Varying a minibinder against an ArsR family regulator

A lone tyrosine is the only aromatic residue in this binding site, a mostly helical surface where leucines and alanines mix with charged side chains. The site belongs to a DNA-binding transcriptional regulator of the ArsR family from Sphingomonadaceae, and the sequence used here may be just one domain of it.

Target sequence: MEPTLQIDTLAALANETRLSVYRALKAAGPNGLAAGALASELSIAPNSLSNHLGILTRAGVVARRRHGRSIIYSANPDRVRALAKLLVDS

The binder is a helical miniprotein of 92 residues.

Starting design: SNQVRKYAKILRKLYKKMSARTLLLLAAVFKDLMRELIKAAKDKEAQQLFRIAAKLVRMIVDVLRENGNTKEADELERELNELIREMEEAIN

In silico complex, binder last:
Amino acid sequence: MEPTLQIDTLAALANETRLSVYRALKAAGPNGLAAGALASELSIAPNSLSNHLGILTRAGVVARRRHGRSIIYSANPDRVRALAKLLVDS
Amino acid sequence: SNQVRKYAKILRKLYKKMSARTLLLLAAVFKDLMRELIKAAKDKEAQQLFRIAAKLVRMIVDVLRENGNTKEADELERELNELIREMEEAIN
Repeated sequence: MEPTLQIDTLAALANETRLSVYRALKAAGPNGLAAGALASELSIAPNSLSNHLGILTRAGVVARRRHGRSIIYSANPDRVRALAKLLVDS
Repeated sequence: SNQVRKYAKILRKLYKKMSARTLLLLAAVFKDLMRELIKAAKDKEAQQLFRIAAKLVRMIVDVLRENGNTKEADELERELNELIREMEEAIN
């Protein structure tokens, strides 16, 4: 894994709000949550949440998919596992 | 090994900029990963990832302690040690 990708992943998670978003999506499981439900659950302004979701999605920490007219977000734990491999002795 | 040392320096620098609350939330992410890996304790890859996640949590403990958040560091360290014991039991 390229060092820049690993740094981007860590930077995406180096924020209190984004960590809370990730944990909420992880708890929701593979079905994920729509942005509105996520904003309500975390009591976050929708425009602020949209910015944070963009950062997390760009870093691969969160995935998005279209379901009808809605966008559904879910955690990508494989990216967190990839970050954990940063210190592997090899 | 230069690459491993480079990543550790970058991670520690980032951790030092984080508040105790943010560090504890990040630690919670790695602890959740560790709990999942205990469920697959017989798998060698899960054991390796667990060790890596534990190192990341230990680094957070060290940064919390360095920044004067000693009570938070002590509690996190106790939780980390409990997870390590759980993994050892699950392997056996």

All the structures and binding outcomes here come from computation, and none from measurement. Each trial makes one replacement in the template, meaning the best design so far, and is judged against it. The first template is the starting design, which has no reliably modelled position on the target.

1. Q: Does Ala53Thr reduce binding to the target? A: No, it greatly increases predicted binding. The binder now takes up a definite position, with Thr53 on its third helix just grazing target Ala84. So light a contact does not explain so large a gain. This variant becomes the template.

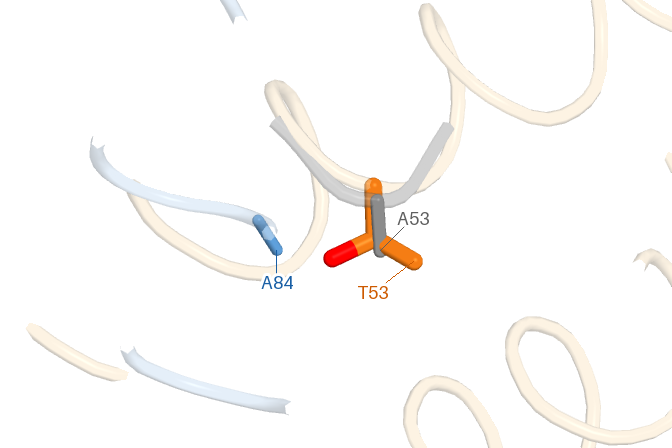
Ala53Thr beside target Ala84, with the old side chain in gray, the new one in orange and the target's residues in blue. The close-ups each come from a single predicted structure, whose polar contacts are dashed; the discussion ignores those that don't recur across predictions.

2. Q: Which bin does Tyr7Asp belong in: stronger binder, weaker binder or no change? A: Weaker binder, by prediction. On the binder's first helix, Tyr7 rests against target Pro3. Aspartate meets target Leu86 instead, while binder Val4 picks up target Val88. A short, charged side chain is probably a poor substitute for an aromatic ring among these nonpolar neighbors.

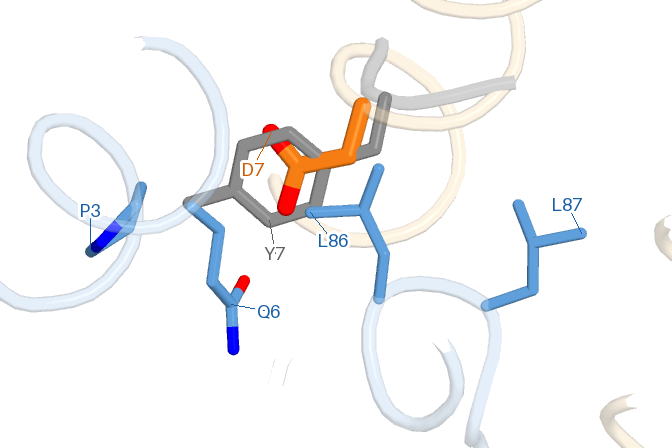
Tyr7Asp with target Pro3, Gln6, Leu86 and Leu87.

3. Q: Is the Arg21Asp variant a weaker or stronger partner for the target? A: Much weaker, the model suggests. Arg21, on the binder's second helix, lies against target Glu16 and forms a salt bridge with it. With aspartate there, the binder can no longer be placed reliably, plausibly because two negative charges would face each other.

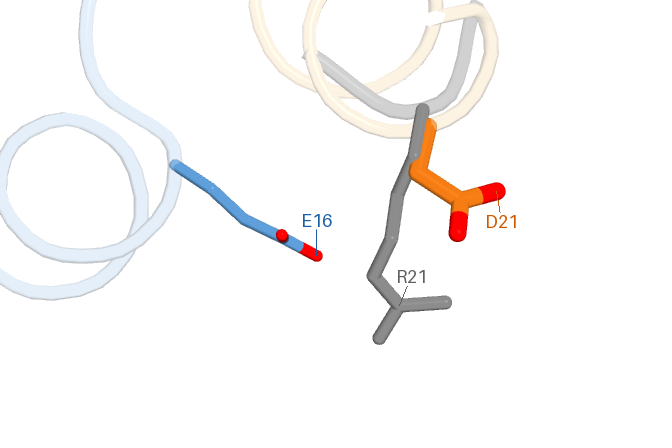
Arg21Asp beside target Glu16.

4. Q: Does Leu33Phe leave the design binding better or worse than the template? A: Worse, as modelled. Leu33 on the binder's second helix contacts target Arg81, and phenylalanine reaches target Val80 as well. Elsewhere, binder Tyr7 and Gln48 gain contacts, but binder Leu11, Ala28 and Leu56 part from target Leu87, Arg23 and Ala84, respectively. The larger ring seems to disturb the surrounding fit.

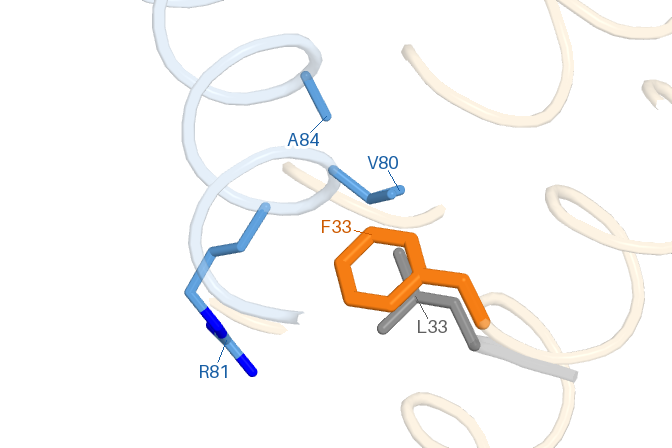
Leu33Phe with target Val80, Arg81 and Ala84.

5. Q: Is Asp32Asn something I'd regret ordering, binding-wise? A: Probably; predicted binding gets far worse. Asp32 on the binder's second helix makes a salt bridge with target Arg23, and the asparagine variant has no dependable binding arrangement. Asparagine keeps nearly the same shape while dropping the charge, which points to the charge as the important feature.

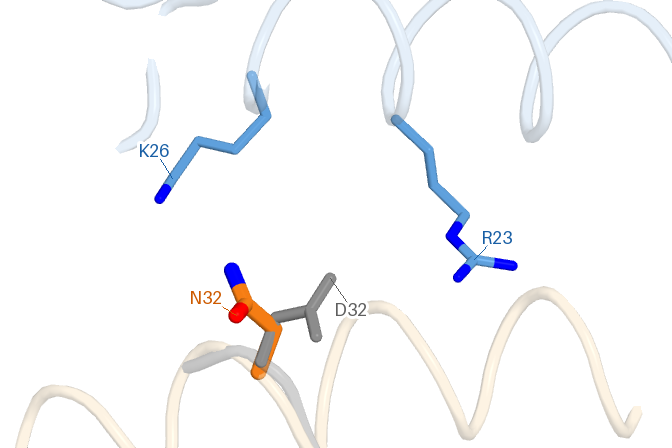
Asp32Asn with target Arg23 and Lys26.

6. Q: Does Arg21Lys reduce binding to the target? A: No, predicted binding holds. Lysine still lies against target Glu16, though without arginine's salt bridge. That particular bond appears dispensable, at least with another long, positive side chain in its place. The template keeps arginine.

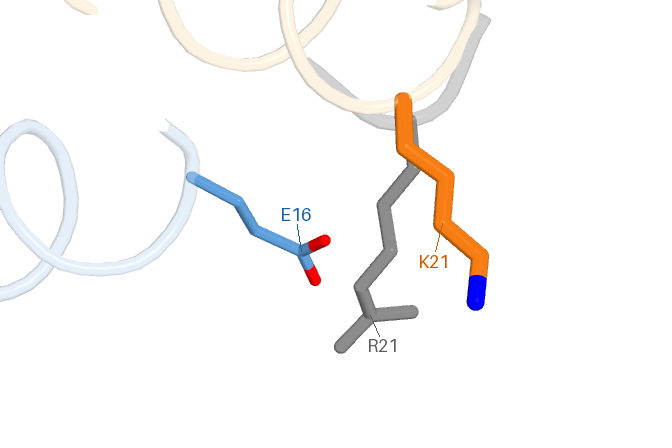
Arg21Lys beside target Glu16.

7. Q: Where does Thr53Ser fall: stronger binder, weaker binder or no change? A: Weaker binder, in the model. Threonine brushes target Ala84, whereas serine keeps no consistent contact with the target. Serine has the hydroxyl but lacks the methyl group, which may help the local fit in this template.

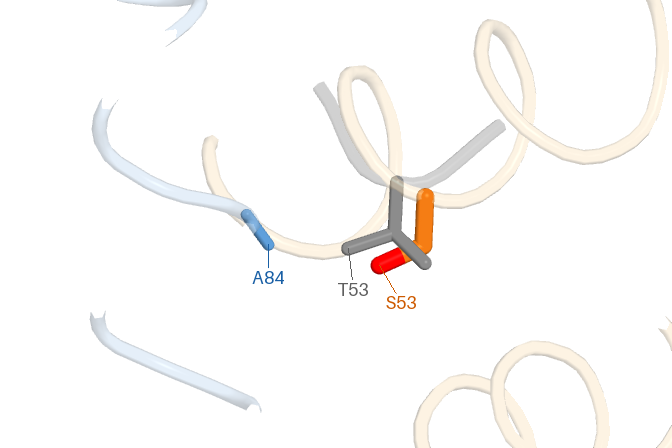
Thr53Ser beside target Ala84.

8. Q: Is the Val4His variant a weaker or stronger partner? A: Apparently neither, going by the prediction. Near the start of the binder's first helix, Val4 sits against Asp89 in a target loop. Histidine trades this for glancing contacts with target Leu86 and Val88, suggesting some latitude at this end of the interface. Valine stays in the template.

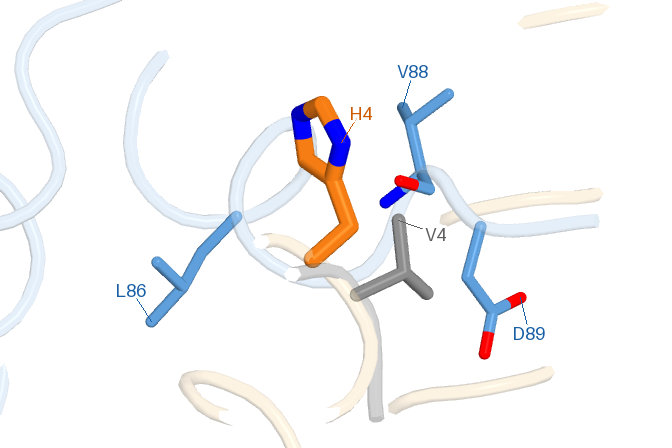
Val4His with target Leu86, Val88 and Asp89.

9. Q: Does Thr22Ser leave binding better or worse than the template's? A: Far worse, as computed. Thr22 on the binder's second helix nestles against Asn15 in a target loop, and with serine the model finds no convincing placement for the binder. Only a methyl group is removed, so close packing by that group may matter a great deal.

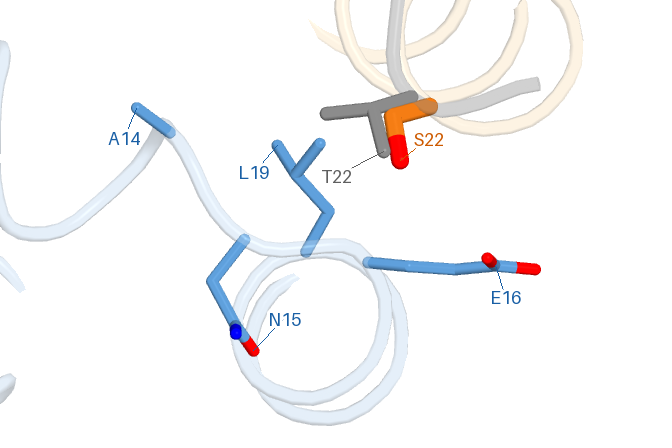
Thr22Ser with target Ala14, Asn15, Glu16 and Leu19.

10. Q: Would I regret ordering Thr53Ile? A: Probably; binding is expected to get much worse. Threonine's light touch on target Ala84 gives way to a complex whose whole arrangement is uncertain. Isoleucine both adds bulk and removes the hydroxyl, and this trial cannot separate the two effects.

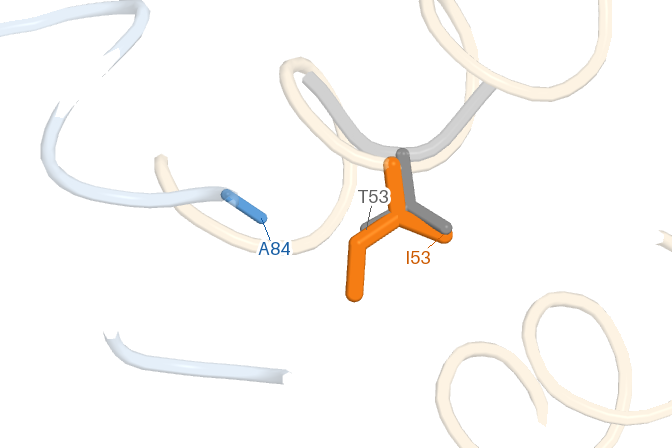
Thr53Ile beside target Ala84.

11. Q: Does Leu25Asp reduce binding to the target? A: Yes, it sharply reduces predicted binding. Leu25 on the binder's second helix presses against target Glu16 and Leu19, while the aspartate variant has no trustworthy position on the target. The likely cost is twofold: hydrophobic packing disappears, and a negative charge arrives beside the target's glutamate.

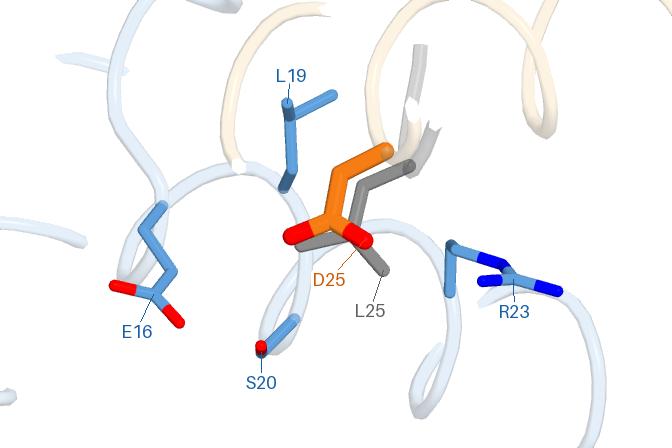
Leu25Asp with target Glu16, Leu19, Ser20 and Arg23.

12. Q: Which bin fits Arg21Leu: stronger binder, weaker binder or no change? A: Weaker binder, the model says. Leucine keeps contact with target Glu16 but cannot form a salt bridge, and binder Thr22 gains a contact with target Ala14. Lysine also lacks the bridge and does no harm, so leucine's shape or missing charge may be responsible in this template. The contacts do not settle it.

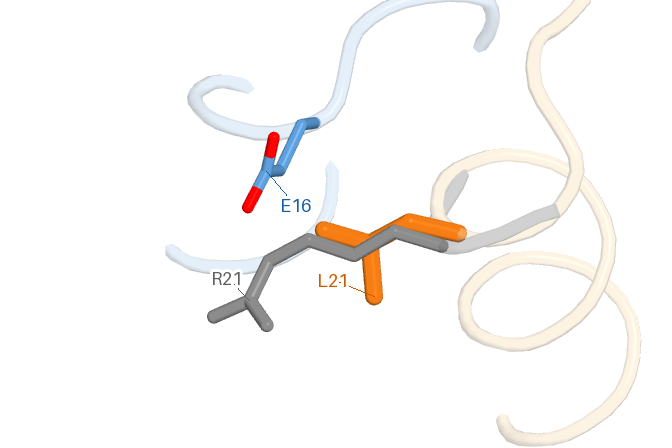
Arg21Leu beside target Glu16.

13. Q: Is the Leu14Met variant a weaker or stronger partner for the target? A: Much stronger, it appears from the model. Leu14 on the binder's first helix contacts target Leu10. Methionine keeps that contact and adds target Ala11, while binder Thr22 gains target Ala14. The longer, unbranched side chain probably follows this nonpolar surface more closely. Met14 joins Thr53 in the template.

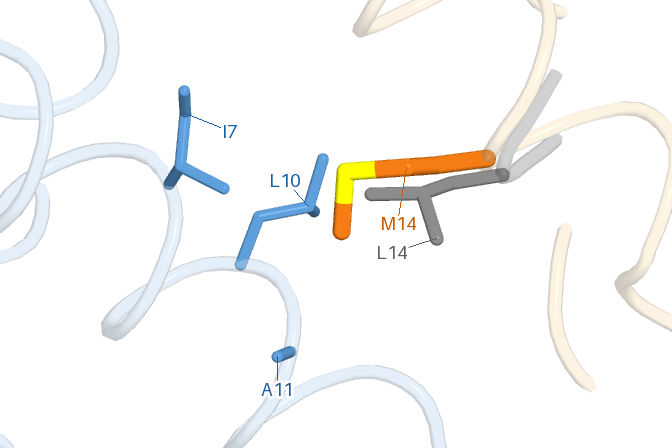
Leu14Met with target Ile7, Leu10 and Ala11.

14. Q: With Thr53Val, does the design bind better or worse than the template? A: Far worse, by prediction. Valine grazes target Ala84 just as threonine does, and binder Leu49 now meets that alanine too. However, target Asp89 loses both its backbone hydrogen bond with binder Ser1 and its contact with binder Val4. Since valine is about threonine's size, the hydroxyl seems to matter, although no hydrogen bond from it to the target is seen.

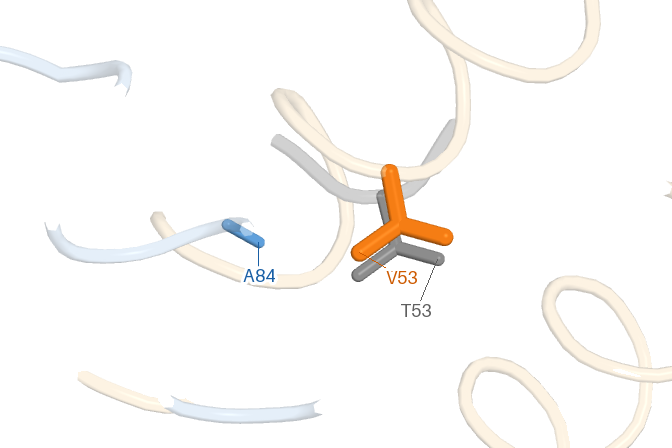
Thr53Val beside target Ala84.

15. Q: Is Ile52Gly something I'd regret ordering? A: No, it greatly improves predicted binding. Ile52 on the binder's third helix lies against target Ala84 and Val88, whereas glycine only skims those two and target Leu87. The gains come elsewhere: binder Phe30 reaches target Val80, binder Leu49 meets target Ala84, and binder Lys55 hydrogen-bonds to the backbone of target Leu87. Glycine usually destabilizes a helix, but here removing the side chain may let the surfaces settle closer. Gly52 is carried into the template.

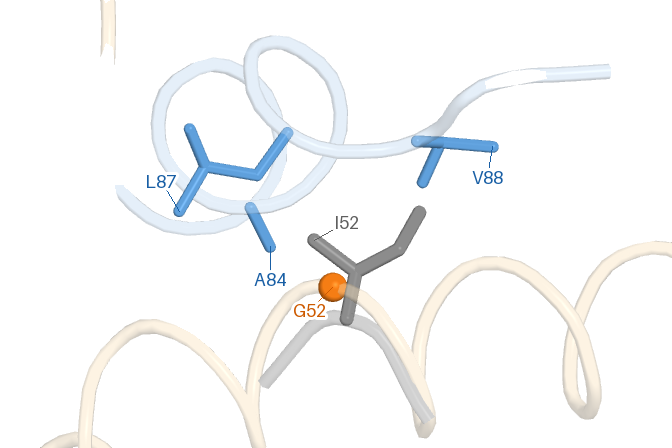
Ile52Gly with target Ala84, Leu87 and Val88.

16. Q: Does Arg21Ile reduce binding to the target? A: No, modelled binding holds. Isoleucine stays against target Glu16 without the salt bridge, so this template apparently does not need a positive charge there. The contacts do not explain the difference from leucine, which is tested on an earlier template. Arginine is retained.

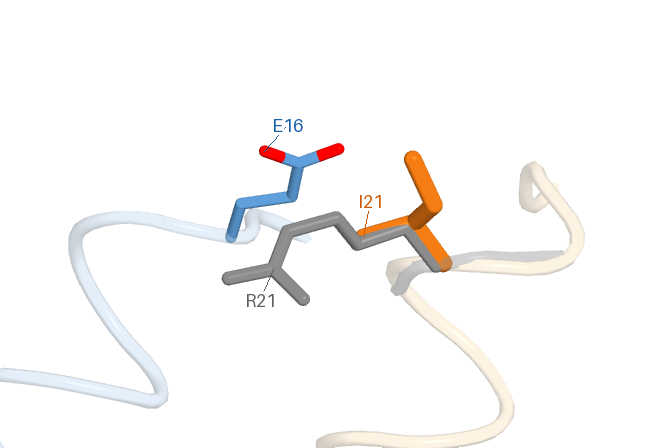
Arg21Ile beside target Glu16.

17. Q: How does Leu11Glu sort: stronger binder, weaker binder or no change? A: Weaker binder, as computed. From the binder's first helix, Leu11 touches target Leu10, Leu83 and Leu87, and glutamate keeps only the first. Binder Ser1 and Val4 also lose target Asp89, and binder Met14 loses a contact it has in this template with target Ile7. A new hydrogen bond from binder Lys55 to the backbone of target Ser90 does not compensate. A carboxylate is probably costly to bury among leucines.

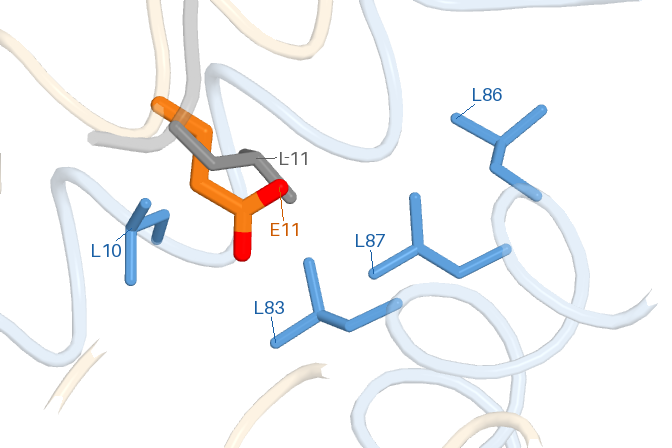
Leu11Glu with target Leu10, Leu83, Leu86 and Leu87.

18. Q: On the current template, does Thr53Ser make a weaker or stronger partner? A: Apparently neither, in the model. Serine now brushes target Ala84 as threonine does, although binder Leu49 loses its contact there. The same replacement hurts in trial 7, so the binder's Met14, Gly52 or both may have made the methyl group less important. The template keeps threonine.

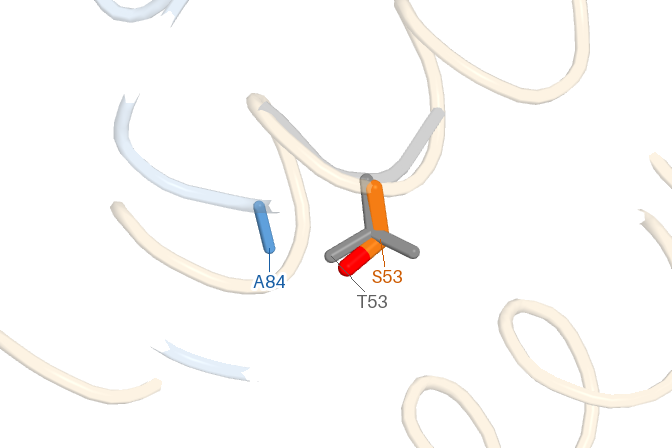
Thr53Ser beside target Ala84.

19. Q: Does Lys55Arg leave binding better or worse than the template's? A: Neither; predicted binding looks about equal. From the binder's third helix, both side chains lie against target Leu87 and hydrogen-bond to its backbone, so either long donor seems to serve. Binder Ser1 loses its hydrogen bond to target Asp89 at no evident cost. Lysine stays.

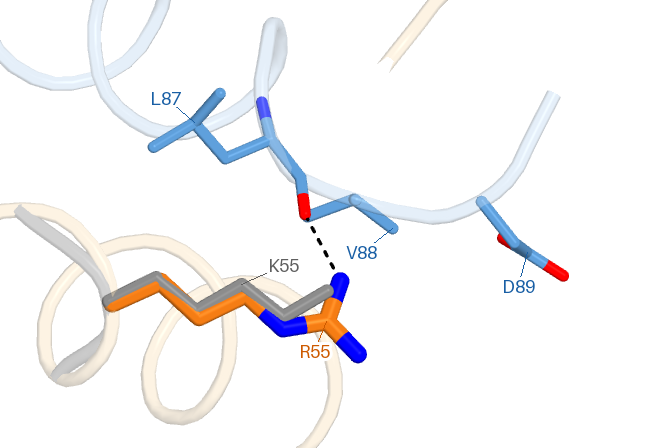
Lys55Arg with target Leu87, Val88 and Asp89.

The best design of the series combines Ala53Thr, Leu14Met and Ile52Gly. It is predicted to bind far better than the starting design, and its interface is modelled with confidence.

Final design: SNQVRKYAKILRKMYKKMSARTLLLLAAVFKDLMRELIKAAKDKEAQQLFRGTAKLVRMIVDVLRENGNTKEADELERELNELIREMEEAIN

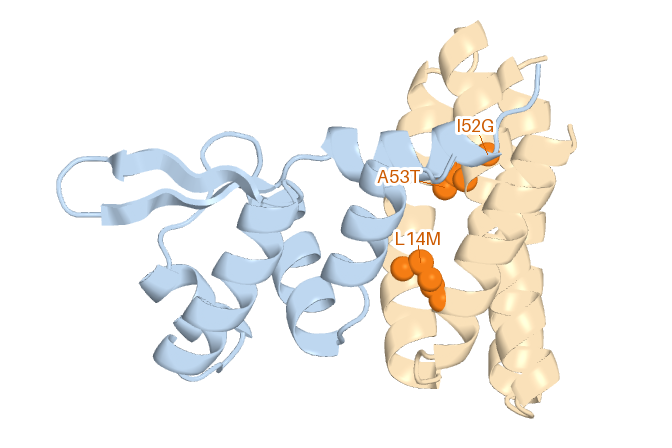
The final complex, with the target in pale blue, the binder in pale orange and the side chains that differ from the start as orange spheres.

So what does this target want from a binder? The predictions favor a nonpolar center with well-fitted side chains. On the binder, that means Leu11 against target Leu10, Leu83 and Leu87, Met14 along target Ile7, Leu10 and Ala11, and Leu25 against target Glu16 and Leu19. They also prefer binder Tyr7 to aspartate near target Pro3, and binder Thr22 to serine at the target's Ala14 and Asn15.

Around that center, the predictions favor a negative charge at binder position 32, facing target Arg23. The final model also has salt bridges from binder Glu36 to target Lys26 and Arg81, and from binder Glu45 to target Lys85, though no trial tests them. Binder position 21 is more tolerant, with lysine and isoleucine each matching arginine where tried, although leucine falls short. Binder position 55 takes lysine or arginine to reach the backbone of target Leu87.

Opposite target Ala84, the predictions favor small residues: glycine at binder position 52 and threonine at 53, with serine an equal only in the final template. They argue against valine or isoleucine at binder position 53, phenylalanine at 33, and acidic side chains at 7, 11, 21 and 25.